# Shaping a nanobody against a YciI family protein

The target was a YciI family protein from Streptomyces, possibly just one domain of it: MAKFMFLLYEDETPYIDGGDDYNNQMGKLHGEFVAANQPAVIDGHGLQLTSSACSVREGVVHNTPFAESPHPLGGYYLVEAPDMAAAVELAKRVPVVNGGVEVRPIETFEGGR

The starting binder was a 122-residue nanobody: DVQLVESGGGSVQAGGSLRLSCAASGRISGIKLKAWFRQAPGKEREFVVAIILLAEYESYADSVKGRFTISVDNAKDTVYLQMNSLKPEDTAVYYCAASTGFNIMGGDFDYWGLGTQVTVSS

A model of the two together, with the target as the first chain:
Amino acid sequence: MAKFMFLLYEDETPYIDGGDDYNNQMGKLHGEFVAANQPAVIDGHGLQLTSSACSVREGVVHNTPFAESPHPLGGYYLVEAPDMAAAVELAKRVPVVNGGVEVRPIETFEGGR
Amino acid sequence: DVQLVESGGGSVQAGGSLRLSCAASGRISGIKLKAWFRQAPGKEREFVVAIILLAEYESYADSVKGRFTISVDNAKDTVYLQMNSLKPEDTAVYYCAASTGFNIMGGDFDYWGLGTQVTVSS
Repeated sequence: MAKFMFLLYEDETPYIDGGDDYNNQMGKLHGEFVAANQPAVIDGHGLQLTSSACSVREGVVHNTPFAESPHPLGGYYLVEAPDMAAAVELAKRVPVVNGGVEVRPIETFEGGR
Repeated sequence: DVQLVESGGGSVQAGGSLRLSCAASGRISGIKLKAWFRQAPGKEREFVVAIILLAEYESYADSVKGRFTISVDNAKDTVYLQMNSLKPEDTAVYYCAASTGFNIMGGDFDYWGLGTQVTVSS
């Protein structure tokens, strides 16, 4: 078993325009994804909108996300899967909005270091 | 910070029942999970049960399956633990927890109560 980060890149416009009803609907879809894929899903969080973002580059603070994007980073999952292929199949089930999921293996180190 | 407050603990004979309640001292937005954990003297805190609120998915520890039931009252922001067929091994401090993430069994919850004592005598 290996650990993977799912980085969710989404268009946030529907979350802004859709109000509480849309946000609850998406919350339900994510809860259903997590429930259906236990015990593989270890953790996950939605992020606040990019209007809350700060980035720091060479010690300078910018009140923006690190990069301008039509699909900013909106959330993540931490998952456990036997390999990259299994992690990718799981990532296909994530309910993303006009975007996608980047699947990245998490580095491992020998115990005791 | 919002505080979770447990109630309903106490002493009961083996085979008996208790119902625990957990309410928040204020509103907590973005909560995805509510859970119960317990800690017996000299032991590590252990998972009892969690619920994914909007999906109504419940995950129970094997030691309590069939005996304990989690439920929620979203209008009151309150979570309950119905404990039936209690055993002396269920004696512990019971903690309510809530999370904005999906860390069902991990124990790294954002909000914790102070705990309520449950004592089951043989």

Residues are numbered sequentially along each chain, not by an antibody scheme. At the outset, the binder's CDR2 loop lay along a target helix spanning Gly27 to Ala35. Its CDR3 loop reached that helix, the target's loop residue Gln38, and strand residues Asp43 to His45 and Tyr77. Every structure and binding outcome here was computed, not measured.

## CDR2 and CDR3 across the helix and strand

The first design combined Tyr57Val, Thr100Gln, Phe102Asp and Asn103Tyr. Tyr57 had rested on the target's Ala35, Thr100 had grazed Gly44 and His45, and Asn103 had leaned on Asp43. Phe102 had packed against target residues His30, Gly31, Val34 and Tyr77, with a backbone hydrogen bond to Gly44. Predicted binding fell sharply, and no reliable pose emerged. Putting a charge on that largely nonpolar patch was a plausible cause, though the four mutations could not be separated.

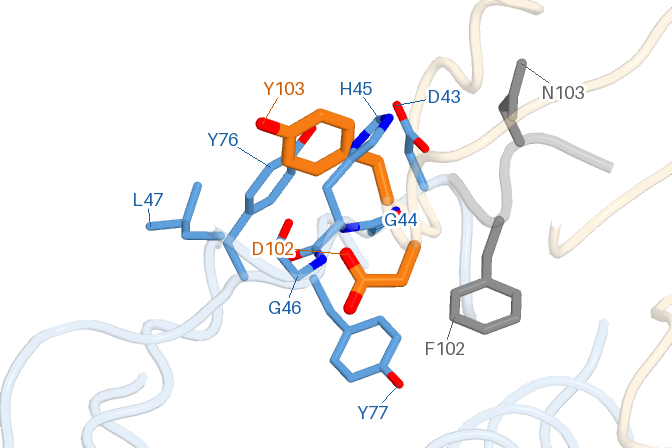
Phe102Asp and Asn103Tyr, overlaid on the earlier pose near target residues Asp43 to Leu47, Tyr76 and Tyr77, with old side chains gray, new ones orange and the target blue. Here and below, any dashes link polar atoms that lie close in one sampled model; only those that persist from model to model count as bonds in the text.

Next came Ile52Asp, Leu54Arg, Tyr57Phe and Gly101Leu. On the target helix, Ile52 had touched Gly31, Val34 and Ala35, Leu54 had touched Gly27 and Lys28, and Tyr57 had met Ala35. Gly101's backbone had hydrogen-bonded to the target's His45. Here the mutations greatly lowered predicted binding, leaving no trustworthy pose. Charges replacing greasy contacts may have hurt, as may crowding at the former glycine.

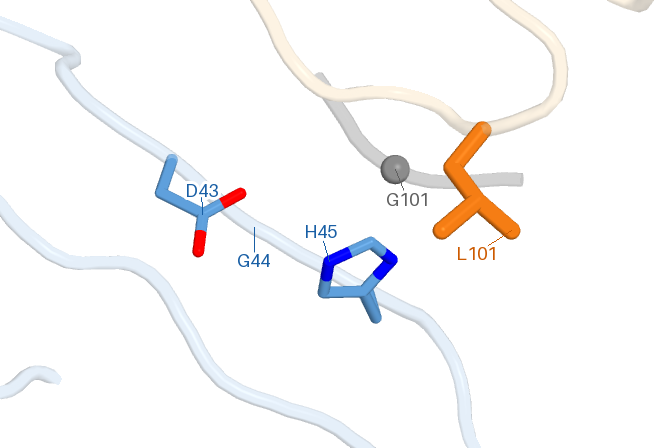
Gly101Leu beside the target's Asp43, Gly44 and His45.

Phe102Tyr added a hydroxyl to the ring that sat against the target's His30, Gly31, Val34 and Tyr77. The modelled grip tightened greatly, making this the best design so far. Tyrosine kept that packing and the backbone bond to the target's Gly44, while its backbone gained a hydrogen bond to Asp43. Binder Gly101 lost its bond to His45. Since the new bond did not involve the hydroxyl, the benefit may have come from a subtle reseating of the loop.

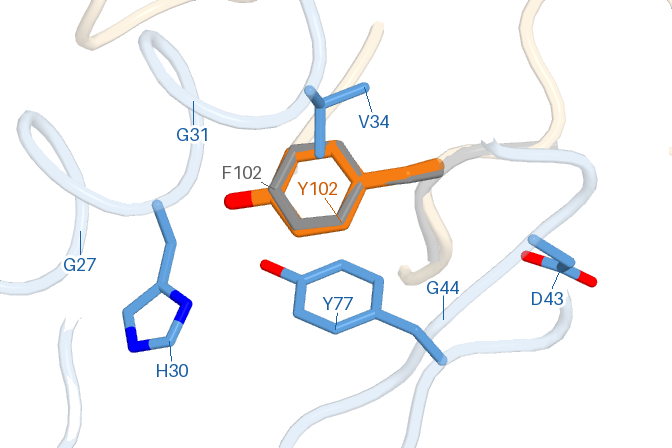
Phe102Tyr among the target's Gly27, His30, Gly31, Val34, Asp43, Gly44 and Tyr77.

With tyrosine carried forward, the next design tried Leu54His, Gly101Asn and Tyr102Phe. Leu54 had packed on the target's Gly27 and Lys28, Gly101 had skimmed Asp43 to His45, and Tyr102 had bridged helix and strand. The direction for predicted binding was steeply downward, with no dependable pose. Reversing the earlier gain probably contributed, but phenylalanine had supported a pose at the start, so the other mutations were suspects too.

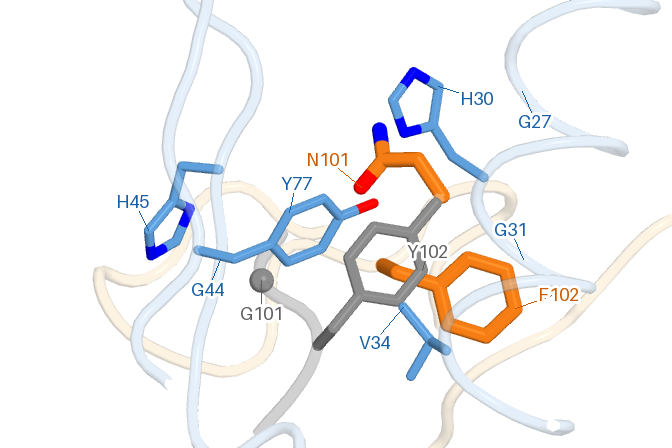
Tyr102Phe and Gly101Asn near the target's His30, Val34, Gly44, His45 and Tyr77.

## CDR3 and the stretch from Gln38 to Asp43

Ala55Phe, Tyr102Leu, Asn103Arg and Ile104Tyr arrived together. Ala55 had touched the target's Gly31 and Glu32, Tyr102 had spanned helix and strand, Asn103 had packed and hydrogen-bonded against Asp43, and Ile104 had rested on Gln38. Here the mutations raised predicted binding, and all four entered the best design so far.

The pose shifted. Phe55 covered the target's Gly27, His30 and Gly31, as binder residues Ile52 and Leu54 gave up some helix contacts. Leu102 nestled against target residues Val34, Val41, Asp43 and Tyr77, its backbone bonding to Gln38 and Ile42. Arg103 packed on the target's Pro39 and Ile42, bonded to the backbone at Pro39, Val41 and Ile42, and formed a salt bridge with Glu80. Tyr104 touched the target's Ala35 and Gln38, its backbone bonding to the latter. The binder's Lys32 also gained a salt bridge to Asp43 and a hydrogen bond to His45. This richer polar network plausibly helped, though no single mutation could claim the gain.

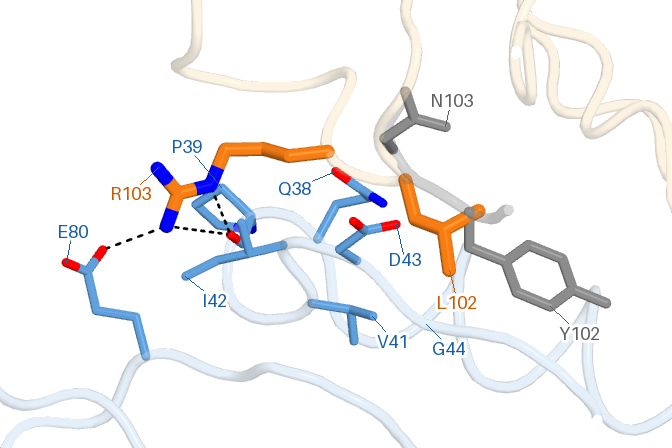
Tyr102Leu and Asn103Arg with the target's Gln38, Pro39, Val41 to Gly44 and Glu80.

Thr100Asn altered a residue that only brushed the target's Asp43. The predicted grip neither tightened nor loosened appreciably, and threonine stayed. Asparagine made the same glancing contact, suggesting that little depended on it.

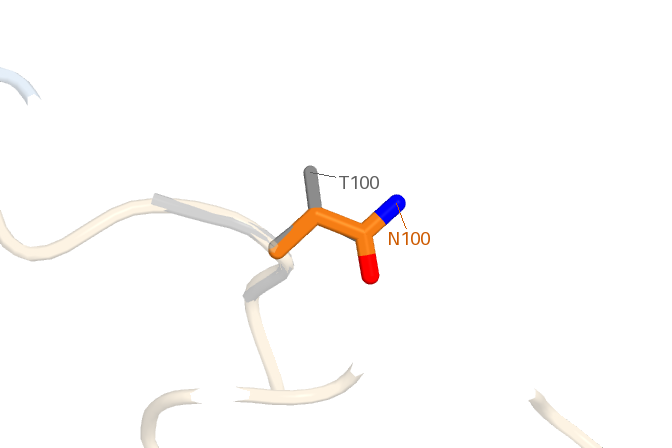
Thr100Asn, with no target residue near enough to draw.

Another design joined Ile52Trp, Leu102Ile and Arg103Phe. Ile52 had touched the target's Val34, Leu102 had filled the space by Val34, Val41 and Tyr77, and Arg103 had paired with Glu80. Predicted binding headed far downward, and no convincing pose was found. Phenylalanine could not form the salt bridge, while tryptophan's bulk or isoleucine's branching near the backbone may also have spoiled the fit.

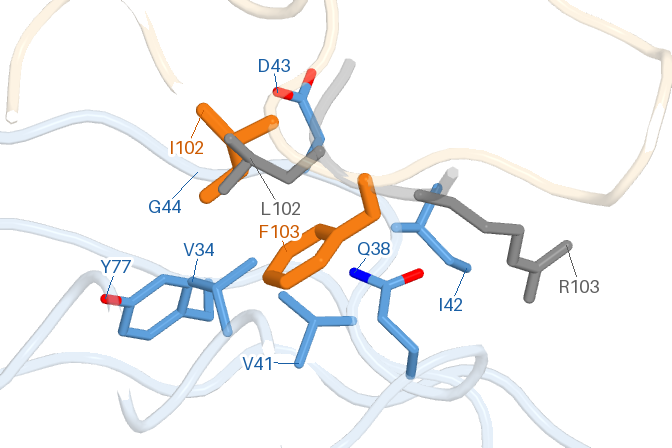
Leu102Ile and Arg103Phe, overlaid on the earlier pose by the target's Val34, Gln38, Val41 to Gly44 and Tyr77.

## The helix face

Ile52Leu reshaped a side chain that packed on the target's Val34. Here the mutation kept predicted binding about steady and was not adopted. Leucine added contact with the target's Gly31 and binder Phe55 reached Val34, but Tyr104 lost Ala35. These small changes apparently balanced out.

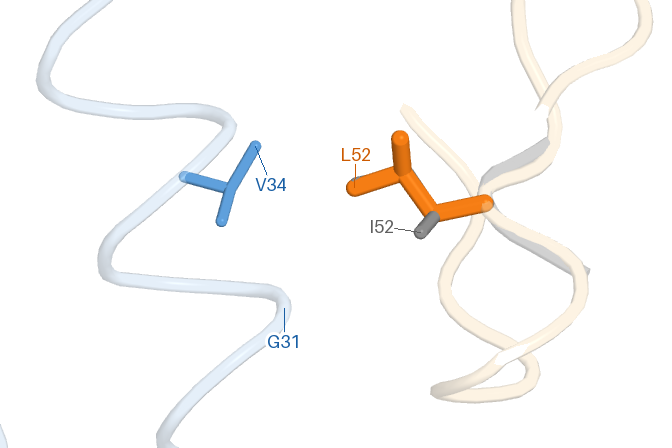
Ile52Leu against the target's Gly31 and Val34.

Phe55Ser removed the ring lying over the target's Gly27, His30 and Gly31. The modelled grip loosened dramatically. Serine reached only Gly27. Glycines leave a flat, exposed stretch of helix that a broad ring can cover, and in this pose that coverage seemed essential.

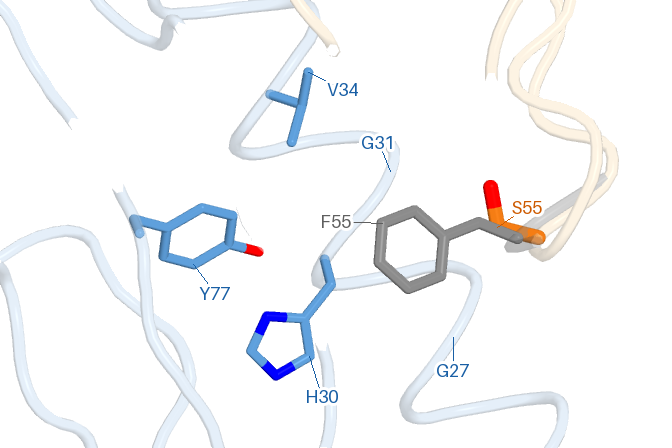
Phe55Ser near the target's Gly27, His30, Gly31, Val34 and Tyr77.

## Around Gln38 and Pro39

Met105Tyr changed a residue that packed on the target's Gln38 and bonded to it through its backbone. For predicted binding, the direction was downward. Tyrosine preserved both contacts, but binder Arg103 lost its backbone bond to the target's Val41, and Tyr104 slipped off Ala35. The rigid ring may have nudged the loop out of place.

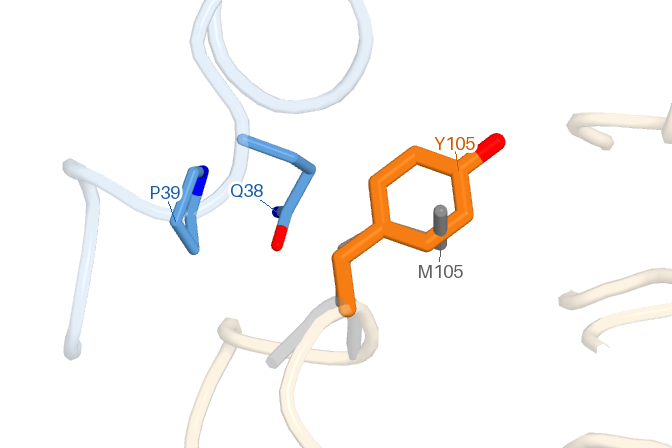
Met105Tyr beside the target's Gln38 and Pro39.

Met105Val put a shorter side chain at the same Gln38 contact. Here predicted binding held roughly level, so methionine remained. Valine kept both the packing and the backbone bond, suggesting that a long side chain was unnecessary.

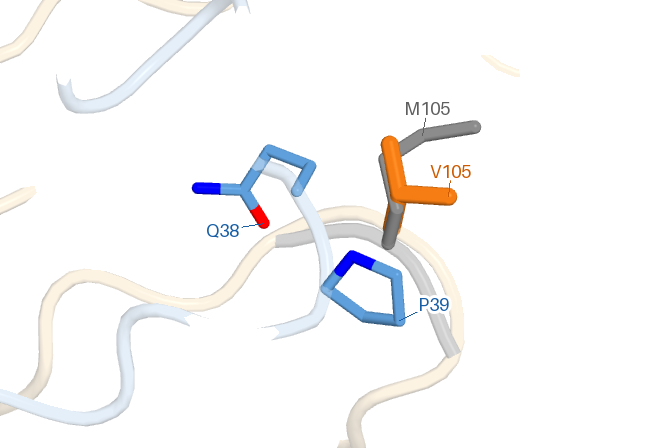
Met105Val beside the target's Gln38 and Pro39.

Leu54Met, Met105Leu and Phe109Leu followed. Of the old residues, only Met105 had steadily touched the target, at Gln38. The predicted grip tightened, and this became the best design so far. Leu105 retained the Gln38 contacts, Met54 grazed the target's Gly44, and Leu109 made no lasting contact. Binder Tyr57 gained the target's Lys28, while Tyr104 lost Ala35. These modest shifts did not clearly explain the gain.

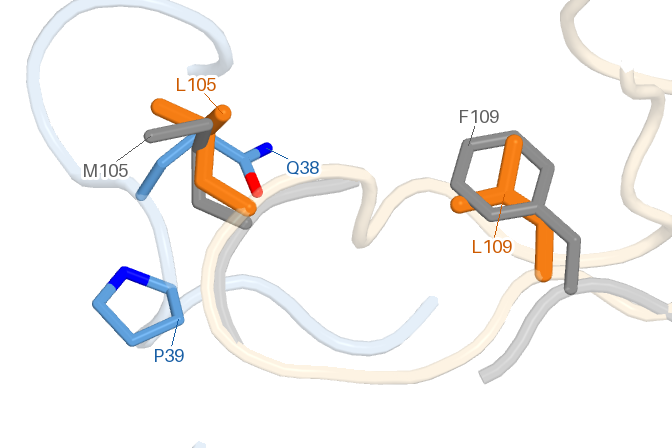
Met105Leu and Phe109Leu, shown with the target's Gln38 and Pro39.

On that background came Met54Gln, Arg103Gln and Leu105Tyr. Met54 had skimmed the target's Gly44, Arg103 had engaged Pro39, Val41, Ile42 and Glu80, and Leu105 had held Gln38. Predicted binding moved downward. Gln54 gained hydrogen bonds to the target backbone at Gly44 and Gly46, but Gln103 lost the salt bridge and the Val41 bond, and Tyr105 lacked the Gln38 bond. The losses probably outweighed the gains, and tyrosine at 105 had already fared poorly alone.

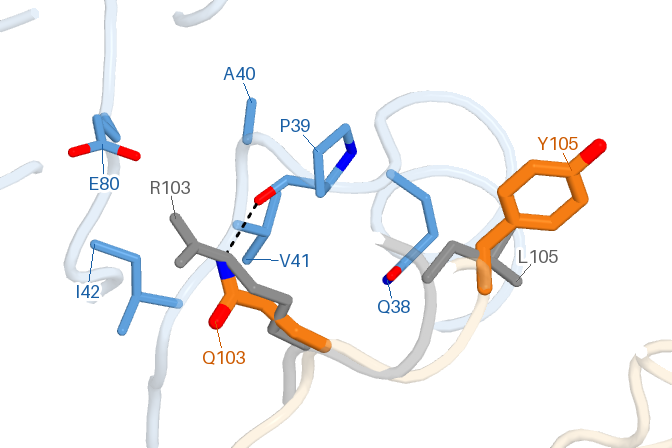
Arg103Gln and Leu105Tyr with the target's Gln38 to Ile42 and Glu80.

## CDR1, the rim and the center of the site

Ile28Thr, Gly30Leu and Ile31Val changed three CDR1 residues with no steady hold on the target. Here the mutations left predicted binding essentially unchanged and were set aside. The replacements made no stable contact either, which likely explained the tolerance.

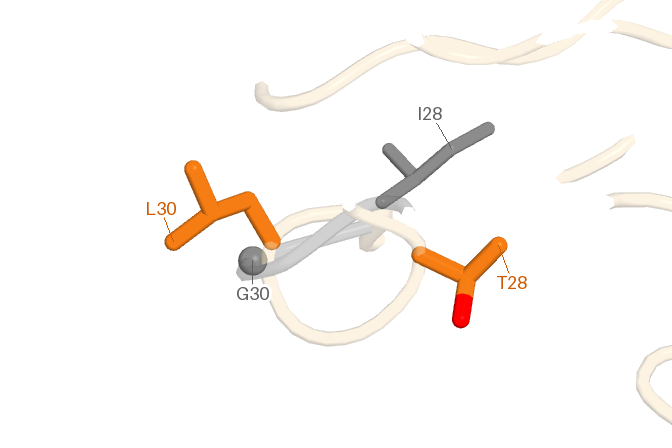
Ile28Thr and Gly30Leu, with no target residue within drawing range.

The next design combined Ile52Met, Gly101Phe, Tyr104Leu and Gly106Ile. Ile52 had packed on the target's Val34 and Tyr104 on Gln38, while Gly101 had brushed Ile42 and Asp43, and Gly106 had brushed Pro39. The modelled grip loosened. Met52 added the target's Gly31 and Ala35, Phe101 packed on Asp43, Leu104 kept Gln38, and Ile106 made no steady contact. However, binder Leu102 lost Val41, and Arg103 lost its hydrogen bonds to Pro39 and Val41. Replacing two flexible glycines may have distorted CDR3.

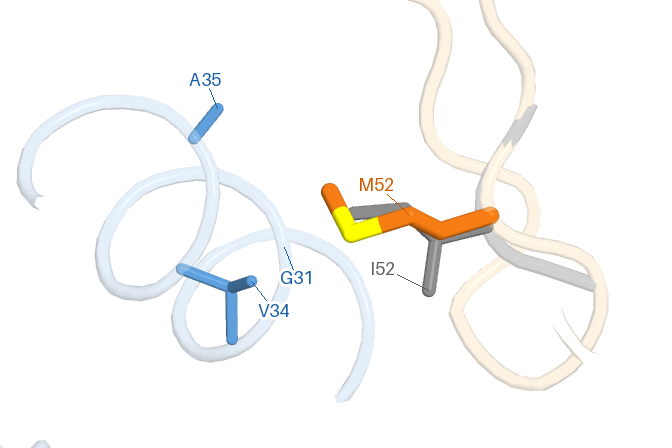
Ile52Met against the target's Gly31, Val34 and Ala35.

Leu102Glu placed an acid where leucine had packed against the target's Val34, Val41, Asp43 and Tyr77. The direction for predicted binding was sharply downward. Glutamate kept the backbone bonds to Gln38 and Ile42, but lost both valines and Tyr77 and sat close to the negative Asp43. Binder Arg103 also lost its Val41 bond. Lost nonpolar packing and charge repulsion were the likely causes.

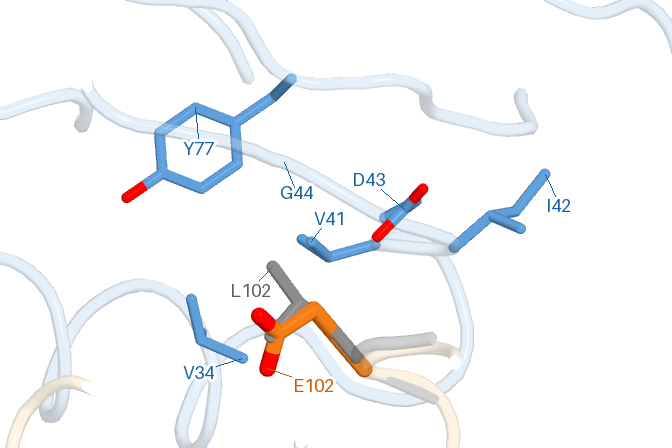
Leu102Glu among the target's Val34, Val41 to Gly44 and Tyr77.

## What this target wants

The best design overall carried Leu54Met, Ala55Phe, Phe102Leu, Asn103Arg, Ile104Tyr, Met105Leu and Phe109Leu: DVQLVESGGGSVQAGGSLRLSCAASGRISGIKLKAWFRQAPGKEREFVVAIILMFEYESYADSVKGRFTISVDNAKDTVYLQMNSLKPEDTAVYYCAASTGLRYLGGDLDYWGLGTQVTVSS

Its interface was modelled with confidence, and its predicted binding was far better than the starting nanobody's.

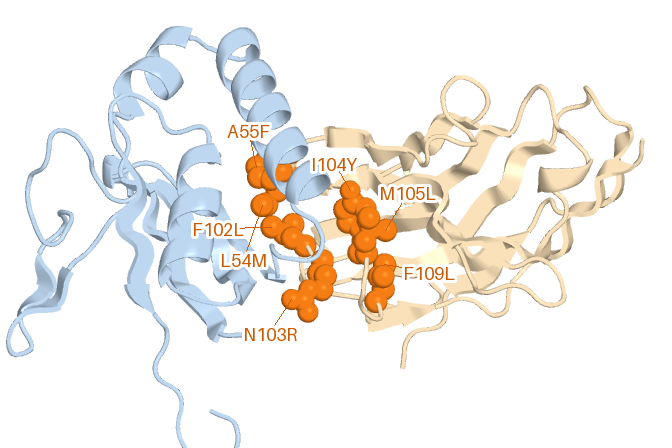
The final complex, with the target pale blue, the binder pale orange and side chains that differ from the start as orange spheres.

On the target helix, the predictions favored a broad ring at binder position 55 over Gly27, His30 and Gly31, supported by Tyr57 and by isoleucine or leucine at 52. At 102 they favored an uncharged, largely hydrophobic side chain against the target's Val34 and Tyr77: tyrosine in the first pose, leucine in the shifted one. Positive charges suited the acidic sites, with binder Arg103 meeting Glu80 and Lys32 meeting Asp43. Binder positions 102 to 105 supplied backbone hydrogen bonds along the target's Gln38 to Ile42, with an aliphatic side chain or methionine preferred at 105.

The predictions argued against an acid at 102, a small polar residue at 55 and tyrosine at 105. Every design that replaced Arg103 or Gly101 also fared worse, though always alongside other mutations, so the safer reading was to keep both and preserve CDR3's hydrogen bonds.